The starting design was a 121-residue nanobody set against a type II toxin-antitoxin system HicB family antitoxin from Candidatus Roizmanbacteria. All structures and binding effects described here were computed, and none was measured.

Target sequence: MNKGKMLSYTVMYQKAQEGGFTAFVPALSGCHTQGETFEETESNVREAIELYIESITADNKEIPNESTVLQSTIQIQYPLAI

Starting nanobody: QVQLVESGGGLVQAGGSLRLSCAASGFTISSYAMRWYRQAPGKEREWVAAIRARGGITYYADSVKGRFTISRDNAKNTVYLQMNSLKPEDTAVYYCNVRTTYYDDDYINYWGQGTQVTVSA

Computed backbone of the complex, before any changes:
């Protein structure tokens, strides 16, 4: 019996210009989705991640991890000095 | 009682086409990702294709990409697998699958009985 392992991925959410939300997964190239509410978008991205991983696993490809994903917040003063 | 019933299998010559159907009952497919698997004799069951619950986005194993198309008809509660340009290597029993959420991130897998596809040279 194969025990599943827990995989963790950072998801970036953004409020869409037309309303609703978009989401993408930095560690999974091309893995993105959208939804009308944040909760819907969370549910949609979970499904998208699962199917992305299933397709990679079916092709015997290595599952990406987040070891190369880094985040920071940078502050700048505005207006910019000349 | 979740039930999946596959149909549309048969014998076909290489290069031919078949369309498989998976009729679902006991749940509405519109809320779930749906999947096709296949199993050739003496081999492990192999993932073939999936379709998301929302948005109609599809995924394929490299071995079938460009030849197979998964689709759904939520009004008929049915999932399809259009198989074109069939090869002898596609010979297998094809299964429809759904995974549902249970307590604490556990999933329950439901499988159909399968439908035989045989591709002759």
């Amino acid at each position: 019996m194969n025990k599943g392992k827990m995989l963790s991925y950072t998801v970036m959410y953004q409020k869409a210009q037309e309303g609703g939300f978009t989401a993408f997964v930095p560690a999974l190239s091309g893995c993105h989705t959208q939804g009308e509410t944040f909760e819907e978008t969370e549910s949609n991205v979970r499904e998208a991640i699962e199917l992305y991983i299933e397709s990679i696993t079916a092709d015997n490809k290595e599952i990406p991890n987040e070891s190369t994903v880094l985040q920071s917040t940078i502050q700048i003063q505005y207006p910019l000095a000349i | 009682q979740v039930q999946l019933v596959e149909s549309g299998g048969g014998l076909v010559q290489a290069g031919g086409s078949l369309r498989l159907s998976c009729a679902a009952s006991g749940f509405t497919i519109s809320s779930y990702a749906m999947r096709w698997y296949r199993q050739a004799p003496g081999k492990e069951r192999e993932w073939v294709a999936a379709i998301r619950a929302r948005g109609g986005i599809t995924y394929y194993a490299d071995s079938v990409k460009g030849r197979f198309t998964i689709s759904r008809d939520n009004a008929k509660n049915t999932v399809y697998l259009q198989m074109n340009s069939l090869k002898p290597e596609d010979t297998a029993v094809y299964y429809c699958n759904v995974r549902t959420t249970y307590y604490d991130d556990d999933y329950i897998n439901y499988w159909g009985q399968g439908t035989q596809v045989t591709v002759s040279a």

Residues are numbered sequentially along each chain, not by an antibody scheme. The nanobody lay mainly along a helical stretch of the target, from Asn44 to Asp59. Its Ala33, Ala50, Arg52 and Tyr59 gathered around the target's Leu51, while its Arg35, Trp47 and Arg99 met the target's Glu54. At the far end of the stretch, the binder's framework Asp62 formed a salt bridge with the target's Lys61.

Each variant was made from the best design so far, called the parent, and compared with it. Substitutions are always in the binder.

## Position 54

The first substitution was arginine 54 to lysine, in CDR2. The arginine only grazed the target's Glu40, Asn44 and Glu47. Predicted affinity, with the parent as reference, was about the same. Lysine brushed the same residues and kept the positive charge, which may be all this peripheral site noticed. The parent was retained.

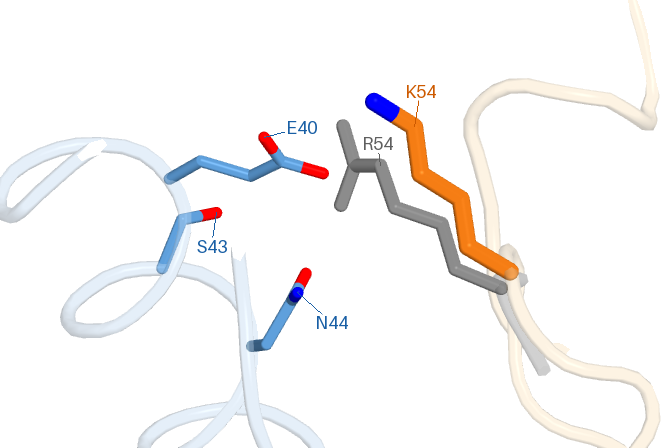
Arginine 54 to lysine near the target's Glu40, Ser43 and Asn44, with the old side chain gray, the new one orange and target residues blue. Throughout, dashed lines are the polar contacts of just the one model drawn; a bond that most other predictions lack is treated as absent in the text.

## Position 35

Next came arginine 35 to tyrosine, in CDR1, where the arginine packed against the target's Glu54 and formed a salt bridge with it. Introducing tyrosine brought a decline in predicted binding. The variant had no reliable pose, but a neutral ring cannot replace a charge pair, which is the likely cost.

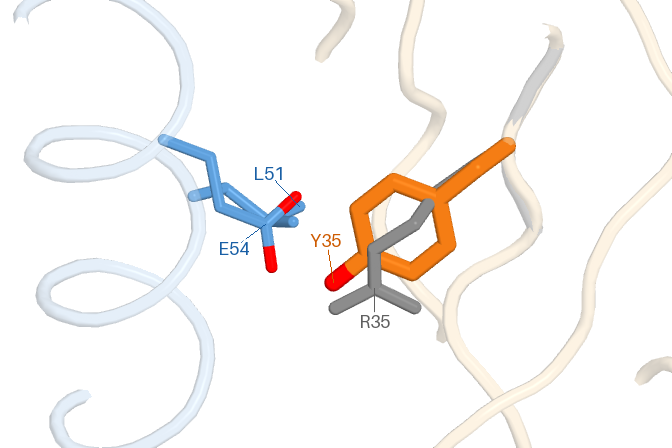
Arginine 35 to tyrosine, overlaid on the parent's pose, with the target's Leu51 and Glu54.

## Position 59

Tyrosine 59 to phenylalanine removed the hydroxyl from a CDR2 ring that rested on the target's Leu51, Tyr52 and Ser55. Owing to this substitution, the modelled complex weakened, and its arrangement became uncertain. The hydroxyl had no identified hydrogen bond, so the contacts do not explain the loss.

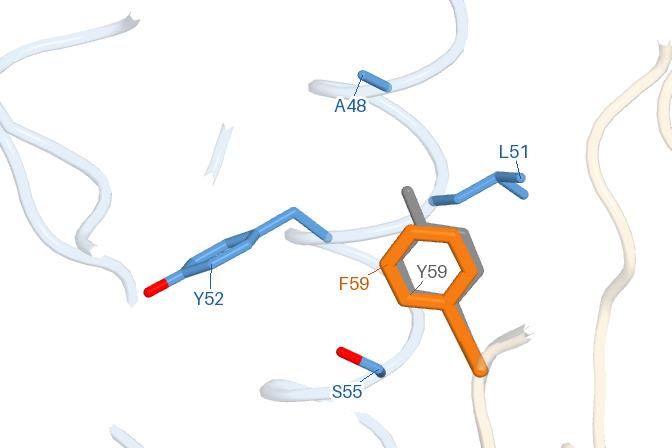
Tyrosine 59 to phenylalanine beside the target's Ala48, Leu51, Tyr52 and Ser55.

## Positions 50, 51, 52 and 54

This variant combined alanine 50 to leucine, isoleucine 51 to lysine, arginine 52 to methionine and arginine 54 to tyrosine. Ala50 packed on the target's Leu51, while Ile51 and Arg54 made only glancing contact. Arg52 hydrogen-bonded to the target's Thr33 and Asn44 backbone, paired with its Glu47 and lay across its Ala48 and Leu51.

Predicted affinity decreased, and no dependable pose emerged. Methionine cannot reproduce arginine's polar network, though any of the four substitutions could have contributed.

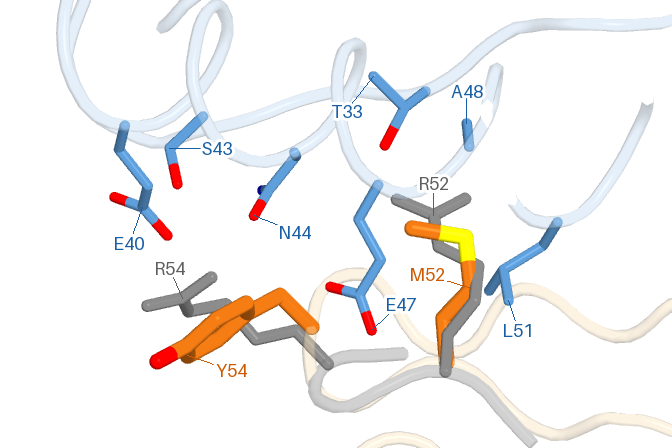
Arginine 52 to methionine and arginine 54 to tyrosine, with target residues including Thr33, Asn44, Glu47 and Leu51.

## Positions 33, 50 and 99

Alanine 33 to asparagine, alanine 50 to valine and arginine 99 to valine came together. Both alanines sat against the target's Leu51, Ala33 also touched its Glu47, and Arg99 in CDR3 formed a salt bridge with its Glu54. Introducing the three lowered predicted binding and left the placement unresolved. Crowding around the leucine and loss of the charge pair are both plausible causes.

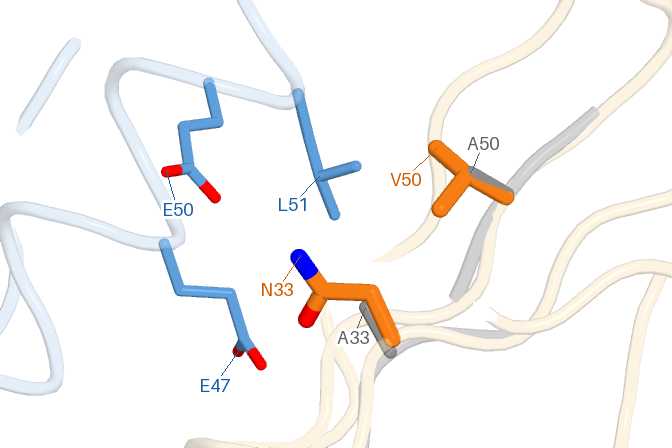
Alanine 33 to asparagine and alanine 50 to valine, overlaid on the parent's pose, with the target's Glu47, Glu50 and Leu51.

## Positions 29, 53 and 54

The substitutions were isoleucine 29 to valine, alanine 53 to serine and arginine 54 to lysine. Ile29 had no stable target contact, Ala53 hydrogen-bonded through its backbone to the target's Glu47, and Arg54 skimmed the edge of the site. With these changes the modelled complex strengthened, and the variant became the parent.

Ser53 kept the backbone bond and added a side-chain bond to that glutamate, while Lys54 formed a salt bridge with the target's Glu40. Since lysine alone had changed little, the serine is an appealing explanation, but it was never tested by itself.

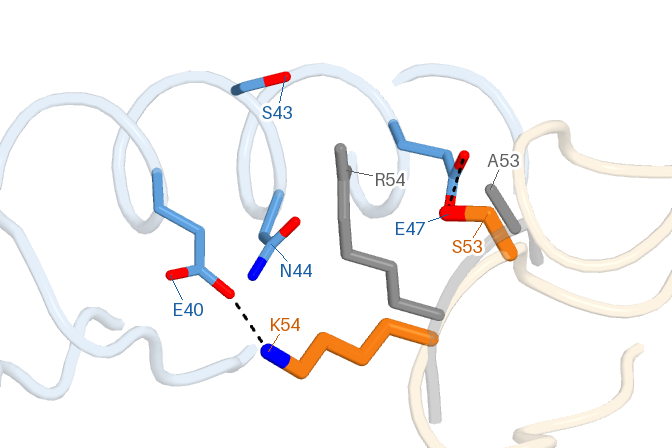
Arginine 54 to lysine and alanine 53 to serine, with the target's Glu40, Ser43, Asn44 and Glu47.

## Position 55

Glycine 55 to aspartate added a side chain at a CDR2 position with no lasting target contact. Predicted affinity increased, and the substitution was carried forward.

Asp55 barely reached the target's Thr33. The binder's Arg52 gained a hydrogen bond to the backbone of the target's His32, but lost its bonds to Thr33 and Asn44 and its salt bridge with Glu47. The aspartate may have reorganized the loop, although these contacts do not readily account for the gain.

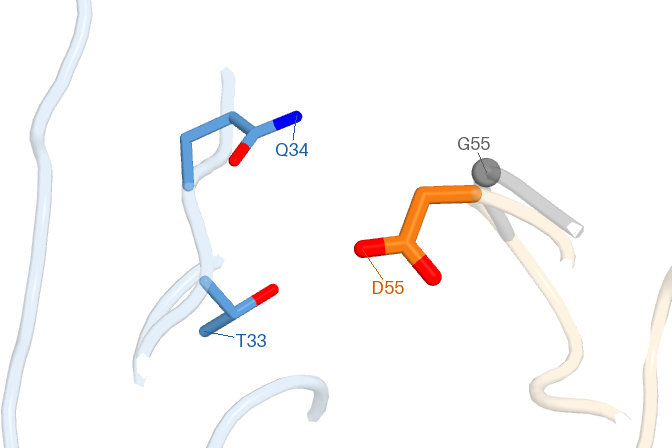
Glycine 55 to aspartate near the target's Thr33 and Gln34.

## Positions 35, 53 and 107

This variant carried arginine 35 to isoleucine, serine 53 to glutamate and tyrosine 107 to leucine. The old residues engaged the target's Glu54, Glu47 and Glu50, respectively. Introducing the set caused a large decline in predicted binding, with no trustworthy pose. It removed a salt bridge partner and put a negative charge beside a glutamate, both probably unsuitable on this acidic surface.

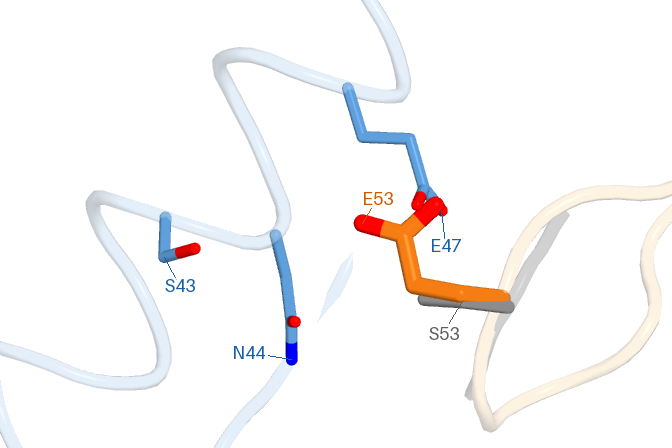
Serine 53 to glutamate, overlaid on the parent's pose, with the target's Ser43, Asn44 and Glu47.

## Positions 32, 53 and 59

Tyrosine 32 to phenylalanine accompanied serine 53 to tyrosine and tyrosine 59 to histidine. Tyr32 grazed the target's Glu47, Ser53 hydrogen-bonded to it, and Tyr59 covered the target's Leu51, Tyr52 and Ser55. Owing to these substitutions, the modelled complex weakened greatly.

Phe32 still grazed the glutamate. Tyr53 gave up the side-chain bond to it, but packed on it and bonded to the target's Ser43 and Asn44. His59 retained only the leucine contact. The new contacts may not have made up for the lost bond and reduced aromatic packing.

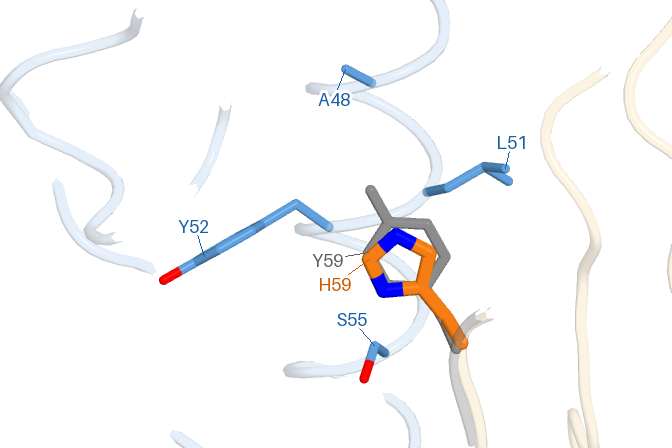
Tyrosine 59 to histidine beside the target's Ala48, Leu51, Tyr52 and Ser55.

## Position 106

Aspartate 106 to asparagine neutralized a CDR3 residue that just brushed the target's Met1. Predicted affinity was essentially maintained, and the parent stayed. Asn106 brushed the target's Lys3 instead, and the binder's Asp105 gained a backbone hydrogen bond to that lysine. These contacts with the target's N-terminus seemed to matter little.

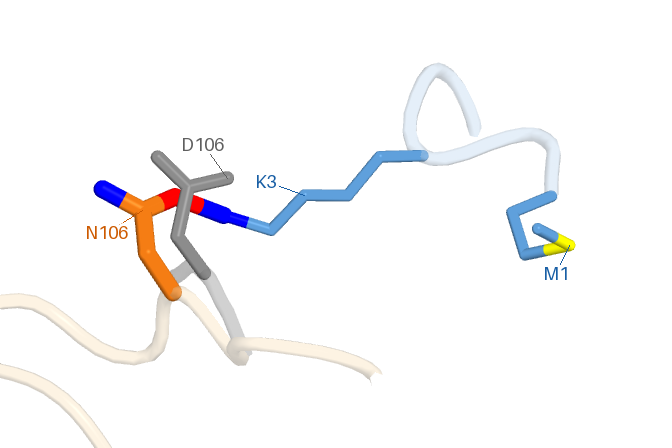
Aspartate 106 to asparagine near the target's Met1 and Lys3.

## Positions 59, 99 and 105

Here the substitutions were tyrosine 59 to arginine, arginine 99 to histidine and aspartate 105 to glutamate. Tyr59 packed on the target helix, Arg99 paired with the target's Glu54, and Asp105 had no steady partner. Introducing them sharply reduced predicted binding, and the pose could not be established. Arginine may fit poorly on a largely nonpolar patch, and histidine is a shorter, mostly neutral partner for glutamate.

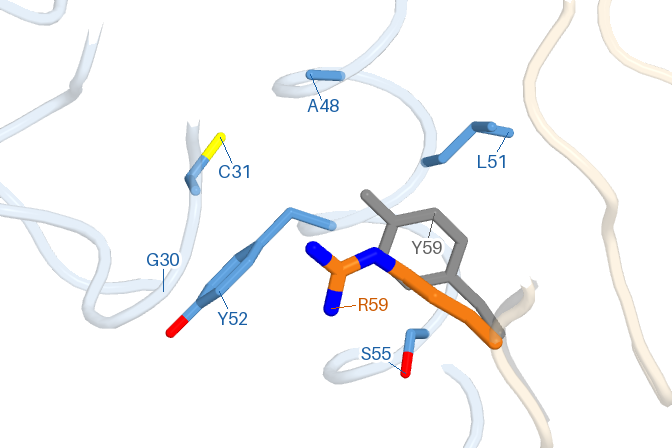
Tyrosine 59 to arginine, with the target's Gly30, Cys31, Ala48, Leu51, Tyr52 and Ser55.

## Positions 51, 59 and 105

Isoleucine 51 to tyrosine, tyrosine 59 to tryptophan and aspartate 105 to arginine followed. Of the old residues, only Tyr59 packed firmly, while Ile51 grazed the target's Leu51 and Asp105 had no regular contact. With this combination the modelled complex became much weaker.

Trp59 kept the tyrosine's contacts and added the target's Ala48, but Tyr51 found no partner and the binder's Ala50 lost the target's Leu51. Arg105 also sat near the target's Arg46. Disturbed packing and charge repulsion could both have outweighed the larger ring's reach.

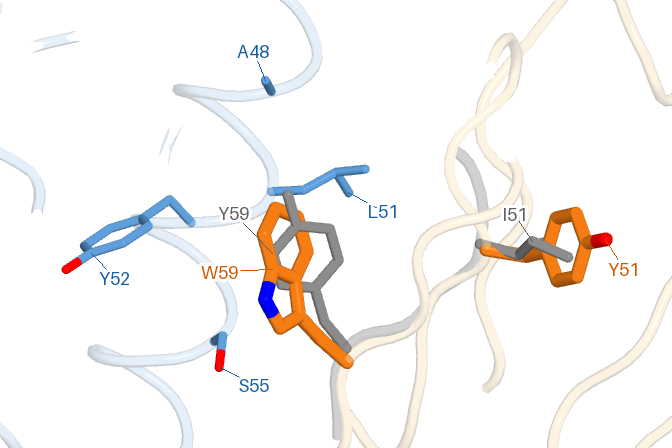
Tyrosine 59 to tryptophan and isoleucine 51 to tyrosine, with the target's Ala48, Leu51, Tyr52 and Ser55.

## Positions 59, 99 and 107

This variant joined tyrosine 59 to phenylalanine, arginine 99 to serine and tyrosine 107 to tryptophan. The old residues supplied helix packing, a salt bridge with the target's Glu54 and a hydrogen bond to its Glu50, respectively. Predicted affinity decreased.

Phe59 lost the target's Tyr52, and neither Ser99 nor Trp107 held a contact. The binder's Thr101 picked up the target's Glu50, but its Asp62 lost the salt bridge with Lys61. Phenylalanine had already been unfavorable alone, so the CDR3 changes need not be responsible.

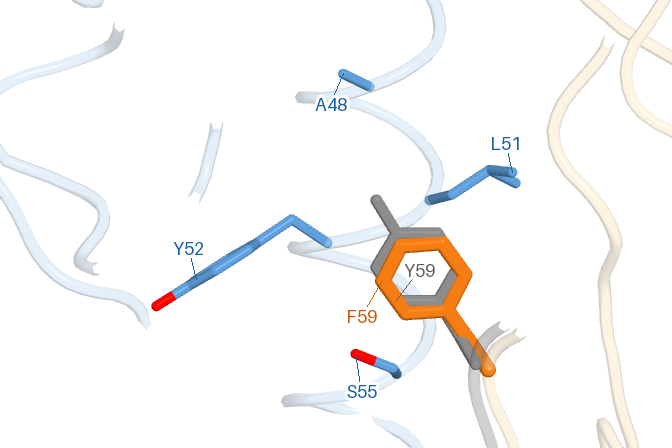
Tyrosine 59 to phenylalanine, with the target's Ala48, Leu51, Tyr52 and Ser55.

## Positions 52, 102, 107 and 109

Arginine 52 to histidine came with tyrosine 102 to glutamate, tyrosine 107 to phenylalanine and asparagine 109 to aspartate. Arg52 bonded to the backbone of the target's His32 and packed on its Ala48 and Leu51. Of the three CDR3 residues, only Tyr107 had a steady contact, with the target's Glu50. Introducing all four improved predicted binding, making this the parent.

His52 hydrogen-bonded to the target's Glu47 and Asn44 backbone, and packed on both as well as Ala48 and Leu51. The binder's Lys54 settled on the target's Asn44, Asp55 bonded to its Thr33, and Ile57 packed on its His32, although Tyr59 lost Ser55. None of the new CDR3 residues held a contact, so a snugger CDR2 is the likeliest reason, though histidine was not tested alone.

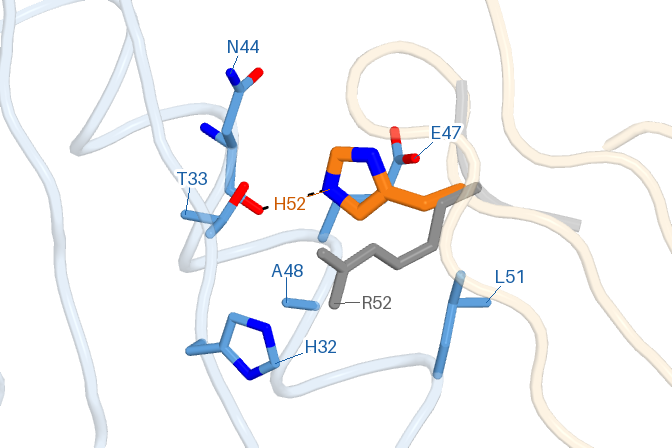
Arginine 52 to histidine among the target's His32, Thr33, Asn44, Glu47, Ala48 and Leu51.

## Positions 35, 54 and 59

The next variant had arginine 35 to serine, lysine 54 to arginine and tyrosine 59 to glutamate. The old residues met the target's Glu54, Asn44 and Leu51–Tyr52 patch, respectively. Owing to these changes, the modelled complex weakened severely and had no credible pose. Arginine and lysine had earlier been interchangeable at 54, which points toward the lost salt bridge or the charge replacing the ring.

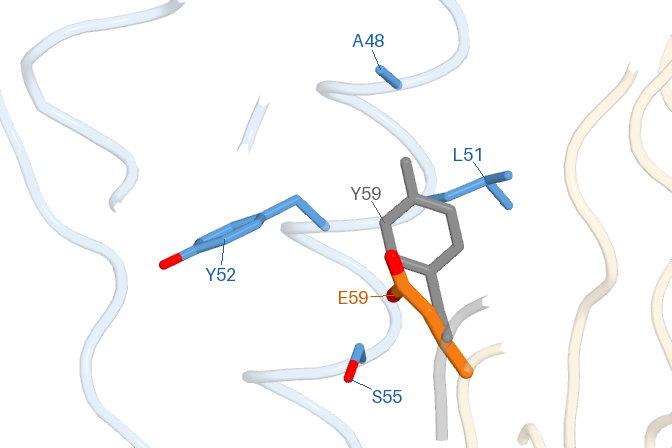
Tyrosine 59 to glutamate beside the target's Ala48, Leu51, Tyr52 and Ser55.

## Positions 33, 53, 55 and 57

Alanine 33 to proline was combined with serine 53 to arginine, aspartate 55 to glutamate and isoleucine 57 to asparagine. Ala33 packed on the target's Glu47 and Leu51, and the others engaged its Glu47, Thr33 and His32, respectively. Predicted affinity fell steeply, and the placement was unclear. Proline may have strained CDR1, and the longer side chains may have crowded CDR2, but the effects cannot be separated.

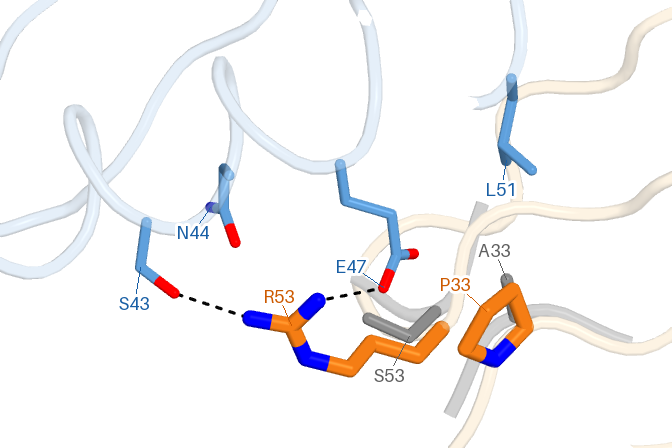
Serine 53 to arginine and alanine 33 to proline, with the target's Ser43, Asn44, Glu47 and Leu51.

## Positions 51, 55 and 59

Isoleucine 51 to leucine, aspartate 55 to lysine and tyrosine 59 to phenylalanine were made together. Ile51 grazed the target's Leu51, Asp55 bonded to its Thr33, and Tyr59 packed on its Leu51 and Tyr52. Introducing them brought a decline in predicted binding.

The new leucine still made only glancing contact, and Phe59 added the target's Ala48. Lys55 traded the hydrogen bond for packing on the target's Gln34, while the binder's Ile57 lost His32. A looser hold on that strand may have contributed, alongside the phenylalanine.

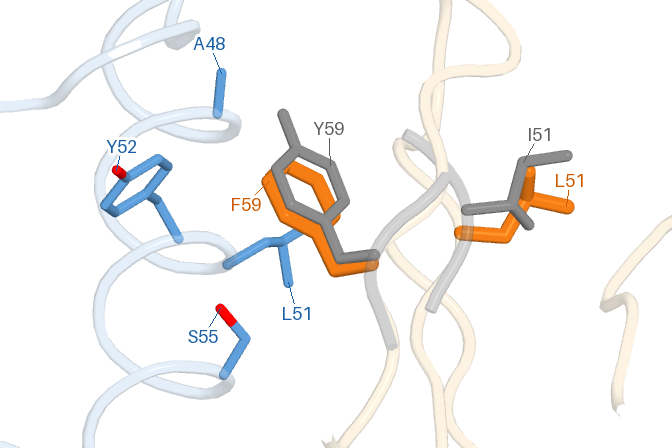
Tyrosine 59 to phenylalanine and isoleucine 51 to leucine, with the target's Ala48, Leu51, Tyr52 and Ser55.

## The resulting design

The best design overall was the variant that introduced His52. It differed from the start by Val29, His52, Ser53, Lys54, Asp55, Glu102, Phe107 and Asp109. Its predicted binding was far better, though confidence in the modelled interface was only moderate.

Final nanobody: QVQLVESGGGLVQAGGSLRLSCAASGFTVSSYAMRWYRQAPGKEREWVAAIHSKDGITYYADSVKGRFTISRDNAKNTVYLQMNSLKPEDTAVYYCNVRTTEYDDDFIDYWGQGTQVTVSA

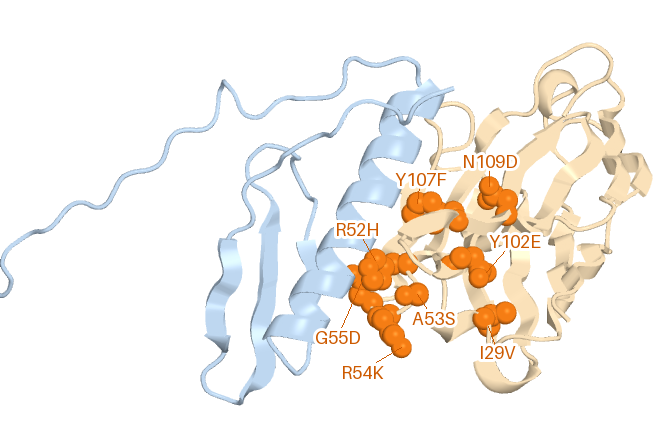
The whole final complex, with the target pale blue, the binder pale orange and side chains that differ from the start as orange spheres.

## What this target wants

The predictions favored a binder that surrounds the target's Leu51 with small side chains at 33 and 50 and a tyrosine at 59. Every variant replacing that tyrosine fared worse, even with phenylalanine alone. They also favored Arg35 opposite the target's Glu54. The binder's Trp47 and Asp62 held the same end of the helix, though neither was varied.

In CDR2, the favored designs had compact hydrogen-bonding residues, His52 and Ser53, facing the target's Glu47, with Asp55 and Ile57 reaching its Thr33 and His32. Only Asp55 showed a predicted benefit by itself. Position 54 accepted arginine or lysine, and CDR3 ended with no steady contacts, although every variant replacing Arg99 fared worse.

The predictions argued against removing the charge at 35 or the tyrosine at 59. More tentatively, since the evidence came from combined substitutions, they disfavored larger residues at 33 and 50, bulky or charged ones at 53, and lysine at 55.